# Fitting an antibody to a ChsH2 OB-fold surface

This site mixes acidic and basic side chains with cysteines, leucines and a proline. A binder has to cover the nonpolar parts while finding partners for the polar groups it buries.

The target is a ChsH2 C-terminal OB-fold domain-containing protein from Betaproteobacteria, and the binder is an antibody Fv. Every structure and binding outcome here is computed, not measured.

Target: MTTISIQRNEQPHHQPLPPVAPDLFQALPDQSGLVGAYCCQCERHFFPLINQCSSCYGPLERRLFGERGNIYSWTVVRTKAPFALPEPYAVGYIDLADLPLRVFCLLDPEATADLTVGAAVSLKAMSLGVNASGAPCVRPVYCLTREAA

Starting design: VH: DVQLQESGPSLVKPSQTLSLTCSVTGDSVSSDHWSWIRKFPGNRLEYMGYVNDDGLAYYNPSLKSRISITRDTSKNQYYLDLNSVTTEDTATYYCANIKKNYWGQGTLVTVSA VL: DIVLTQSPATLSVTPGNSVSLSCRASQSVSEYLHWYQQKSHESPRLLIKYAKFLESGIPSRFRGRGRGTRFRLSINSVETEDFGMYFCQQRYDLPRTFGGGTKLEIK

Computed backbone of the complex, before any changes:
Amino acid sequence: MTTISIQRNEQPHHQPLPPVAPDLFQALPDQSGLVGAYCCQCERHFFPLINQCSSCYGPLERRLFGERGNIYSWTVVRTKAPFALPEPYAVGYIDLADLPLRVFCLLDPEATADLTVGAAVSLKAMSLGVNASGAPCVRPVYCLTREAA
Amino acid sequence: DVQLQESGPSLVKPSQTLSLTCSVTGDSVSSDHWSWIRKFPGNRLEYMGYVNDDGLAYYNPSLKSRISITRDTSKNQYYLDLNSVTTEDTATYYCANIKKNYWGQGTLVTVSA
Amino acid sequence: DIVLTQSPATLSVTPGNSVSLSCRASQSVSEYLHWYQQKSHESPRLLIKYAKFLESGIPSRFRGRGRGTRFRLSINSVETEDFGMYFCQQRYDLPRTFGGGTKLEIK
């Protein structure tokens, strides 16, 4: 489904847009972050959520993390964008501020000229593109932090 | 056999940086998590943080602005730097791999003028 | 941070008697509670992992039990080598935390 309505359907019926996928992130006013897993035995964090620790195969605890981080690497993708994402769009690896975990995620497509290694970023839920059903959705995106600006 | 050995100064002045080395033999610091723990006078233990197999570190939030944990895989060592120390940082410092239950013998560091 | 409260702070016992040490967590740590012994001038020695499993090489007179917020370490027939400090540690959440310790001393 190719539609101009993605931009205008951000808040089409005064209903919040659904997340792009279940159990990927939360964007509540008092609870925001990526949804991942923690192995208490291995002291290992995982993103996205998985069912068993890849090291010990033991049980995992669900955790919310990654509100802030720093850009490790980034690129601007100028080829055909999937899921009606902006052309071009940006992606990168983020070193999380409070955990020793590097995650791959979208970066703010409006900030491509300002992206640099080491820049401070904060996780936002943004209306970008469509989900697998072709419906408008929100995605987790790392945006340059207002404090750094 | 795996051995961990702490080394560094036993006396540090207030406001200086406390720097310790953990030398590891029998295992590689490039794999698994390698931690620092300290024991204060009065027997209180504090988990300070670790460096993981990707070279990324976790720091106890109580220390985050002052602590750095790094490694040198070519020397098979990892390090603790604690900035701006006070007398309250006087403690016995241990390097450890908690998951594998390896502990160094500990080194007493006194912070005093 | 998850606070671990150990009681009693000091426990005096005659060798041959049995004792029980308490560790209470400020929130559930499930089964991720471990017990250490530390004697003067030694590194911590792991005794019990995951609340109830004996570490290899630890005498069977040591026994752990509990889950959630309340844990106990028992020592049946205390021997002279058992005197020293005992610490619980939670591994449920970061930062990992220790209890304040129980000193086991000769009566």

Numbering runs sequentially along each chain. Antibody residues are labelled heavy or light, and all others belong to the target. Each step modifies the best design so far and is compared with it.

## The light chain around Glu43 and Arg63

Q: What happens with light Arg91 to Ile and light Arg96 to Gly?

A: The pair is predicted to destabilize the complex severely. In CDR-L3, light Arg91 only grazes Tyr38 and Cys40, but light Arg96 forms a salt bridge with Glu43 and hydrogen-bonds to the Cys40 backbone. The variant has no reliable pose, plausibly because Glu43 loses positive charge around it.

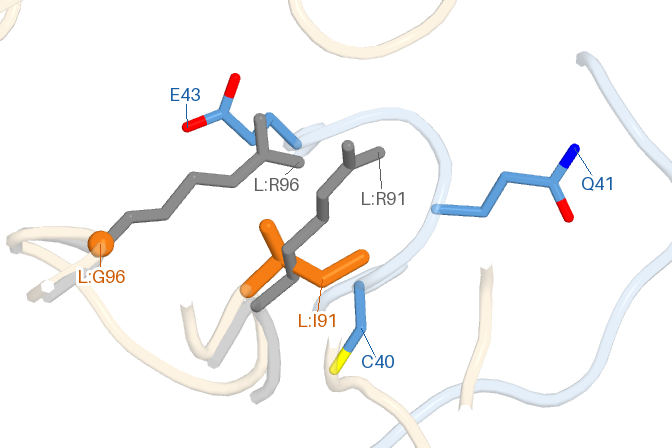
Light Arg91 to Ile and Arg96 to Gly, overlaid on the earlier pose near Cys40 and Glu43, with old side chains gray, new ones orange and target residues blue. These views use one predicted model apiece and draw its polar contacts as dashes; the description keeps to bonds found in a majority of the models.

Q: How do heavy Tyr50 to Pro and light Tyr92 to Arg fare?

A: Strong destabilization is predicted. Heavy Tyr50, in CDR-H2, lies against Glu43 and Pro100 and bonds to the Glu43 backbone, a reach proline lacks. Light Tyr92 rests on Glu61, its backbone bonded to Arg63. No dependable pose emerges to show which change matters more.

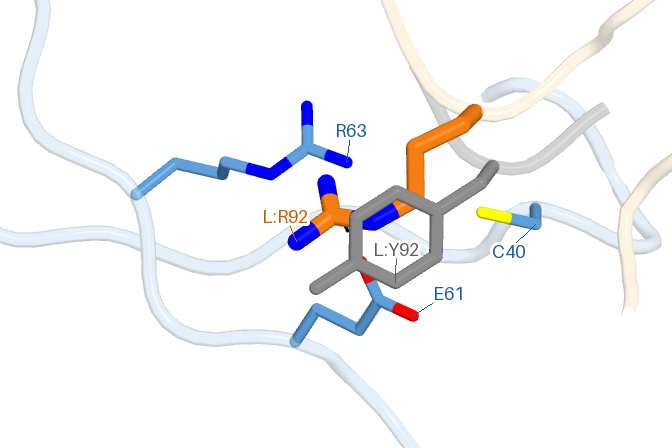
Light Tyr92 to Arg, with Cys40, Glu61 and Arg63.

## The heavy chain beside Cys42 and Pro100

Q: What about heavy His33 to Asn with heavy Lys99 to Arg?

A: These changes are predicted to stabilize the complex greatly, and both carry forward. In CDR-H1, histidine merely leans on Glu43, whereas asparagine hydrogen-bonds to the backbone of Cys42 and Glu43. In CDR-H3, arginine keeps lysine's charge and its contact with Cys42. The new bonds suggest an explanation, though neither change is tested alone.

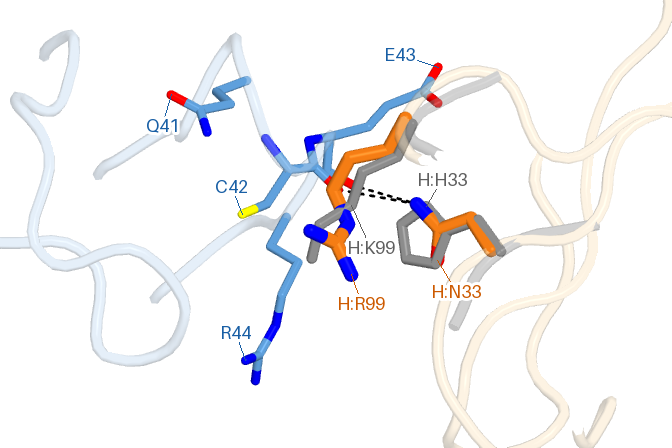
Heavy His33 to Asn and Lys99 to Arg, with Cys42 and Glu43.

Q: What follows from heavy Tyr58 to Leu and light Tyr92 to Gln?

A: The complex is predicted to be much less stable. Leucine still meets Pro100 from CDR-H2. Glutamine keeps the hydrogen bond that light Tyr92 now makes to Glu61, but loses the packing there and the backbone bond to Arg63. Heavy Tyr47, in the framework, and heavy Tyr50 also release their bonds to Glu43.

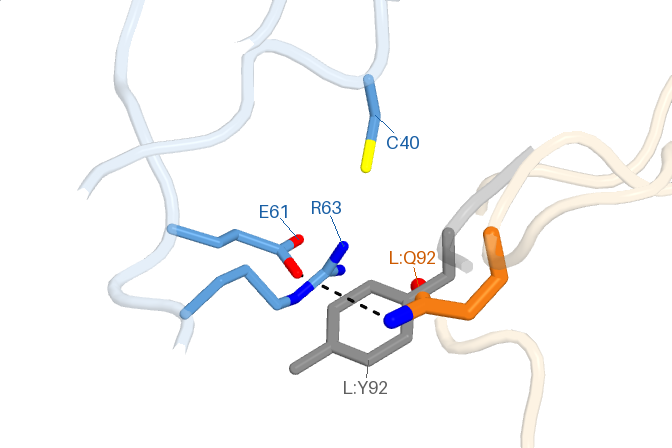
Light Tyr92 to Gln, with Glu61 and Arg63.

Q: And heavy Tyr50 to Arg with heavy Leu56 to Arg?

A: This step is predicted to destabilize the complex sharply, leaving its pose uncertain. Both CDR-H2 residues cover Pro100, and heavy Leu56 extends to Leu101 and Arg102. Arginines probably suit this partly nonpolar patch poorly, especially beside the target's own positive charge.

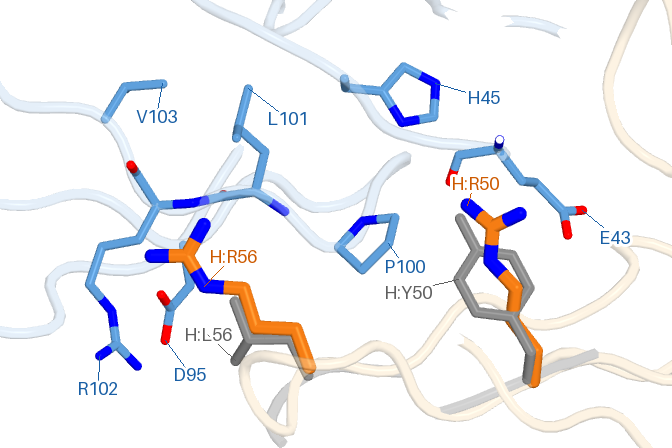
Heavy Tyr50 to Arg and Leu56 to Arg, overlaid on the earlier pose near Glu43, Pro100, Leu101 and Arg102.

Q: What is the effect of heavy Asn52 to Trp and light Tyr32 to Asn?

A: A large loss of stability is predicted, with no trustworthy pose. Heavy Asn52 hydrogen-bonds to the Pro100 backbone, a fit that bulky tryptophan may not reproduce. In CDR-L1, light Tyr32 covers Cys40, and asparagine offers less surface for that job.

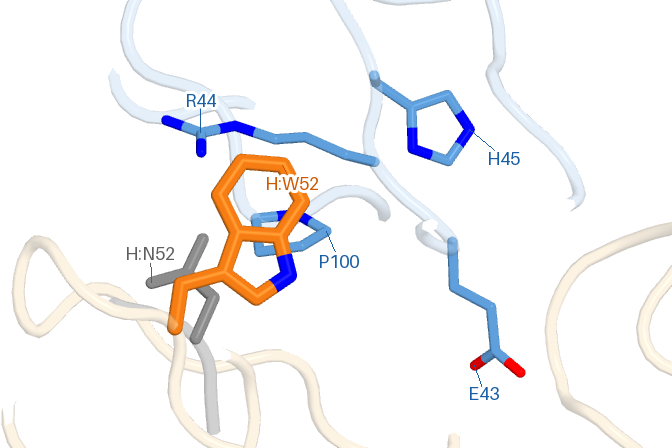
Heavy Asn52 to Trp, with Glu43, Arg44 and Pro100.

## CDR-L3 and the neighbouring loops

Q: Where do heavy Ala57 to Ser and light Tyr92 to Asn lead?

A: They are predicted to destabilize the complex. Heavy position 57 only brushes Pro100 either way. Asparagine at light 92 keeps the backbone bond to Arg63 but loses Glu61, perhaps through shorter reach. Heavy Tyr47 and Tyr50 again let go of Glu43.

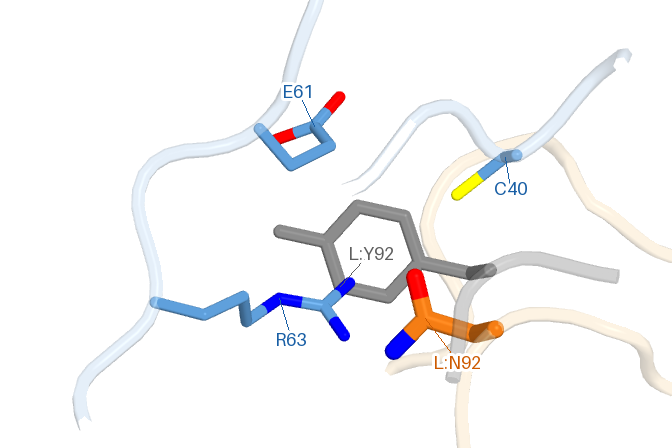
Light Tyr92 to Asn, with Glu61 and Arg63.

Q: How does the complex respond to heavy Asn33 to Tyr and heavy Leu56 to Asn?

A: It is predicted to become far less stable, and no pose is well defined. Tyrosine may be too large to bond to the Cys42 and Glu43 backbone as heavy Asn33 does. Meanwhile, a polar amide replaces the leucine over Pro100 and Leu101.

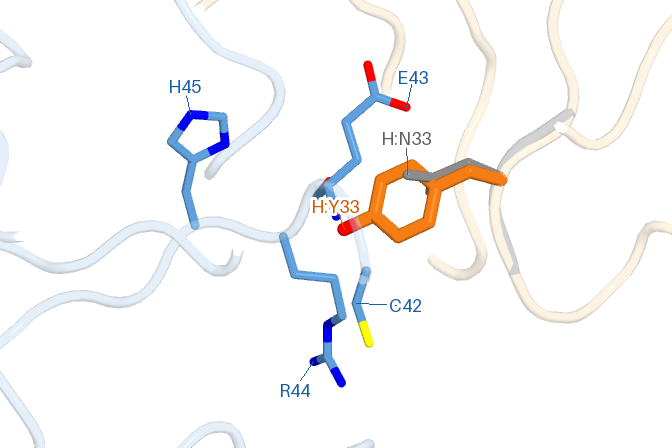
Heavy Asn33 to Tyr, overlaid on the earlier pose near Cys42 and Glu43.

Q: What comes of light Asp93 to Trp and light Leu94 to Glu?

A: Together they are predicted to stabilize the complex, and both join the best design so far. Tryptophan trades a salt bridge with Arg63 for packing against it, possibly a cation–π contact. Light position 94 moves from Tyr38 and Glu43 to His45 and Leu99.

Elsewhere, heavy Asp53 gains a salt bridge with Arg44, heavy Tyr58 reaches Asp98, and heavy Arg99 meets Glu43. Heavy Tyr47 and Tyr50 lose their bonds to Glu43 here too, so those bonds appear dispensable.

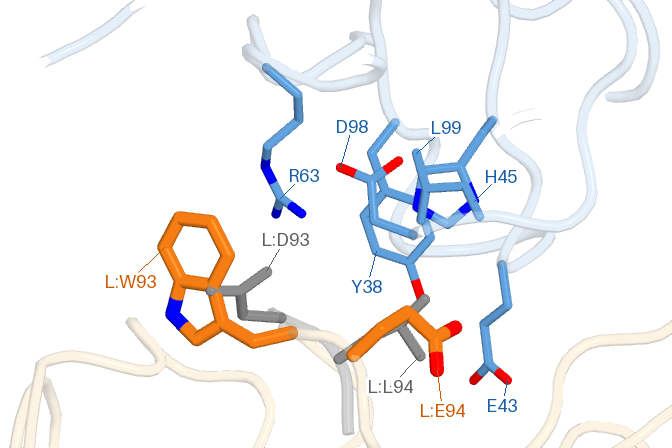
Light Asp93 to Trp and Leu94 to Glu, with His45, Arg63 and Leu99.

## The contacts around Cys40 and Cys42

Q: What do light Tyr32 to Leu and light Tyr50 to Leu do?

A: The prediction is a destabilized complex. Leucine at light 32 still touches Cys40, while light 50, in CDR-L2, loses its faint contact with Cys40 and Gln41. Such small differences do not clearly explain the result.

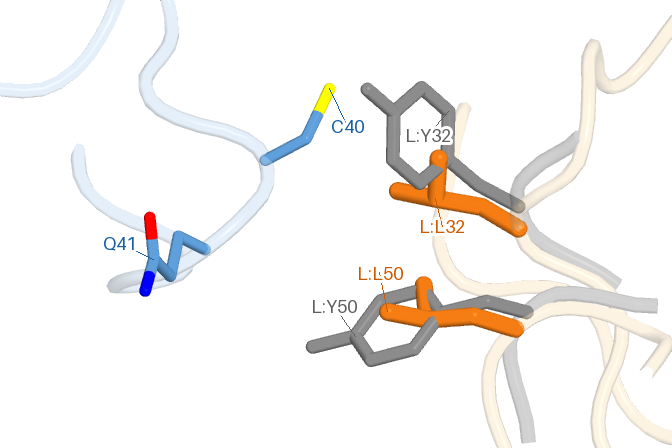
Light Tyr32 to Leu and Tyr50 to Leu, with Cys40 and Gln41.

Q: What about heavy Leu56 to Ser and heavy Arg99 to Pro?

A: Predicted stability falls steeply, and the pose becomes unreliable. Serine offers little to cover Pro100, Leu101 and Arg102. Proline removes a long, positive side chain from Cys42 and Glu43, and may also distort CDR-H3.

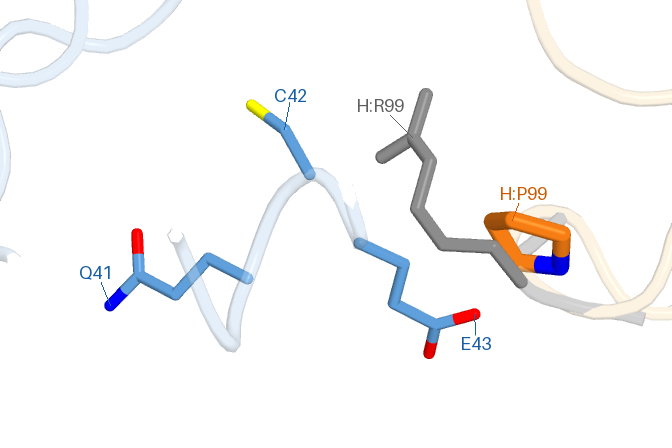
Heavy Arg99 to Pro, overlaid on the earlier pose near Cys42 and Glu43.

Q: How do heavy Asp32 to Ser and light Tyr92 to Leu compare?

A: This pairing is predicted to destabilize the complex. Heavy position 32 loses a marginal touch on Cys42. Leucine retains the Glu61 packing and Arg63 backbone bond, but cannot hydrogen-bond to Glu61 and no longer meets Cys40. Light Tyr50 gains contact with Gln41, while heavy Tyr58 leaves Asp98 and light Arg91 loses its hold on Tyr38 and its packing against Glu43.

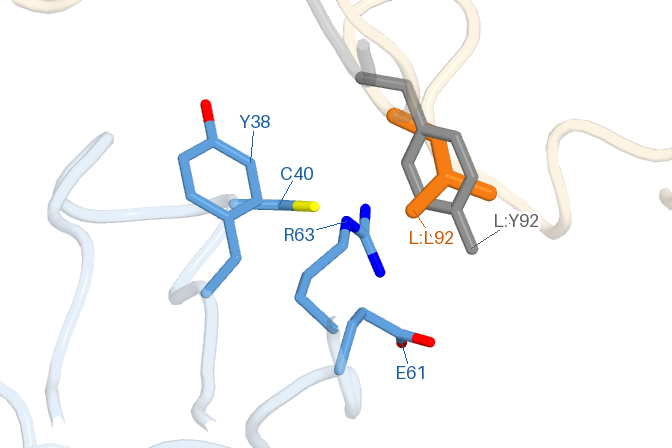
Light Tyr92 to Leu, with Cys40, Glu61 and Arg63.

## The Pro100 loop and the Glu43 strand

Q: What results from heavy Leu56 to Asn and light Trp93 to Thr?

A: The model predicts major destabilization. Asparagine only skims Pro100, giving up Leu101 and Arg102, and threonine hardly reaches Arg63. The pose shifts, and losses include the heavy Asp53 salt bridge with Arg44. Reduced packing at both sites is a likely cause.

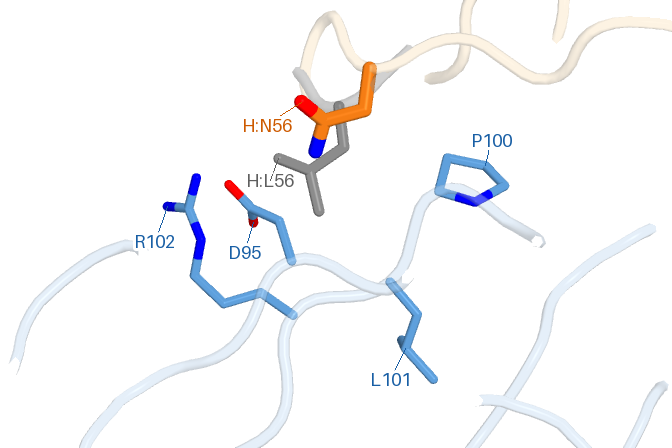
Heavy Leu56 to Asn, with Pro100, Leu101 and Arg102.

Q: And heavy Asn33 to Lys with heavy Arg99 to Tyr?

A: These are predicted to destabilize the complex greatly, with no settled pose. Lysine could complement Glu43's charge, but may be too long to copy asparagine's bond to its backbone. Tyrosine removes the arginine lying against Cys42 and Glu43.

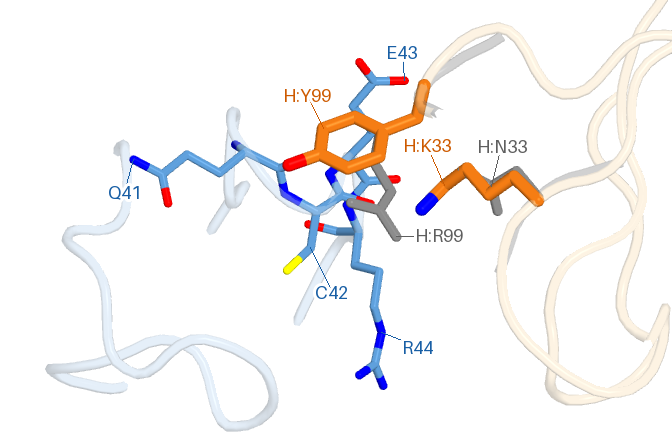
Heavy Asn33 to Lys and Arg99 to Tyr, overlaid on the earlier pose near Cys42 and Glu43.

Q: What happens with heavy Asn33 to Leu and heavy Tyr58 to Glu?

A: A much less stable complex is predicted, its pose unresolved. Leucine resembles asparagine in size, but its side chain cannot bond to the Glu43 backbone. Glutamate replaces a ring resting on Asp98 and Pro100 with a charge that Asp98 may repel.

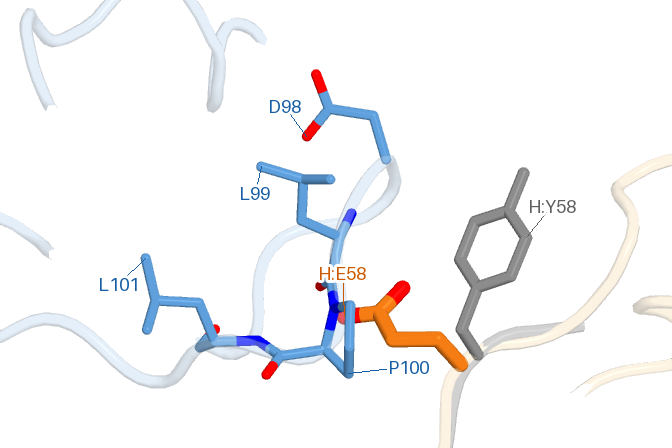
Heavy Tyr58 to Glu, overlaid on the earlier pose near Asp98 and Pro100.

## What this surface wants

The best design overall combines heavy His33 to Asn and Lys99 to Arg with light Asp93 to Trp and Leu94 to Glu. Its interface is confidently modelled, and it is predicted to form a far more stable complex than the start.

Final design: VH: DVQLQESGPSLVKPSQTLSLTCSVTGDSVSSDNWSWIRKFPGNRLEYMGYVNDDGLAYYNPSLKSRISITRDTSKNQYYLDLNSVTTEDTATYYCANIRKNYWGQGTLVTVSA VL: DIVLTQSPATLSVTPGNSVSLSCRASQSVSEYLHWYQQKSHESPRLLIKYAKFLESGIPSRFRGRGRGTRFRLSINSVETEDFGMYFCQQRYWEPRTFGGGTKLEIK

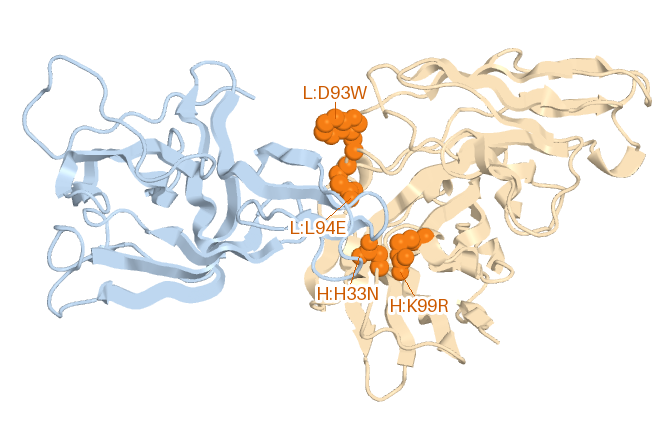
The final complex, with the target pale blue, the binder pale orange and the changed side chains as orange spheres.

Since all changes come in pairs, preferences at single positions are inferences. Around Glu43, the predictions favor arginines at light 91, light 96 and heavy 99, plus a compact amide at heavy 33 for the target backbone. Over the Pro100 loop, they favor heavy Tyr50, Leu56 and Tyr58 for packing and heavy Asn52 for a backbone bond, with heavy Asp53 pairing with nearby Arg44.

The light chain does best with aromatic rings: light Tyr32 on Cys40, light Tyr92 on Glu61 and light Trp93 on Arg63, alongside light Glu94 near His45. The predictions argue against stripping positive charge from around Glu43, putting bulky or nonpolar residues at heavy 33, making heavy 56 polar or charged, and replacing light Tyr92.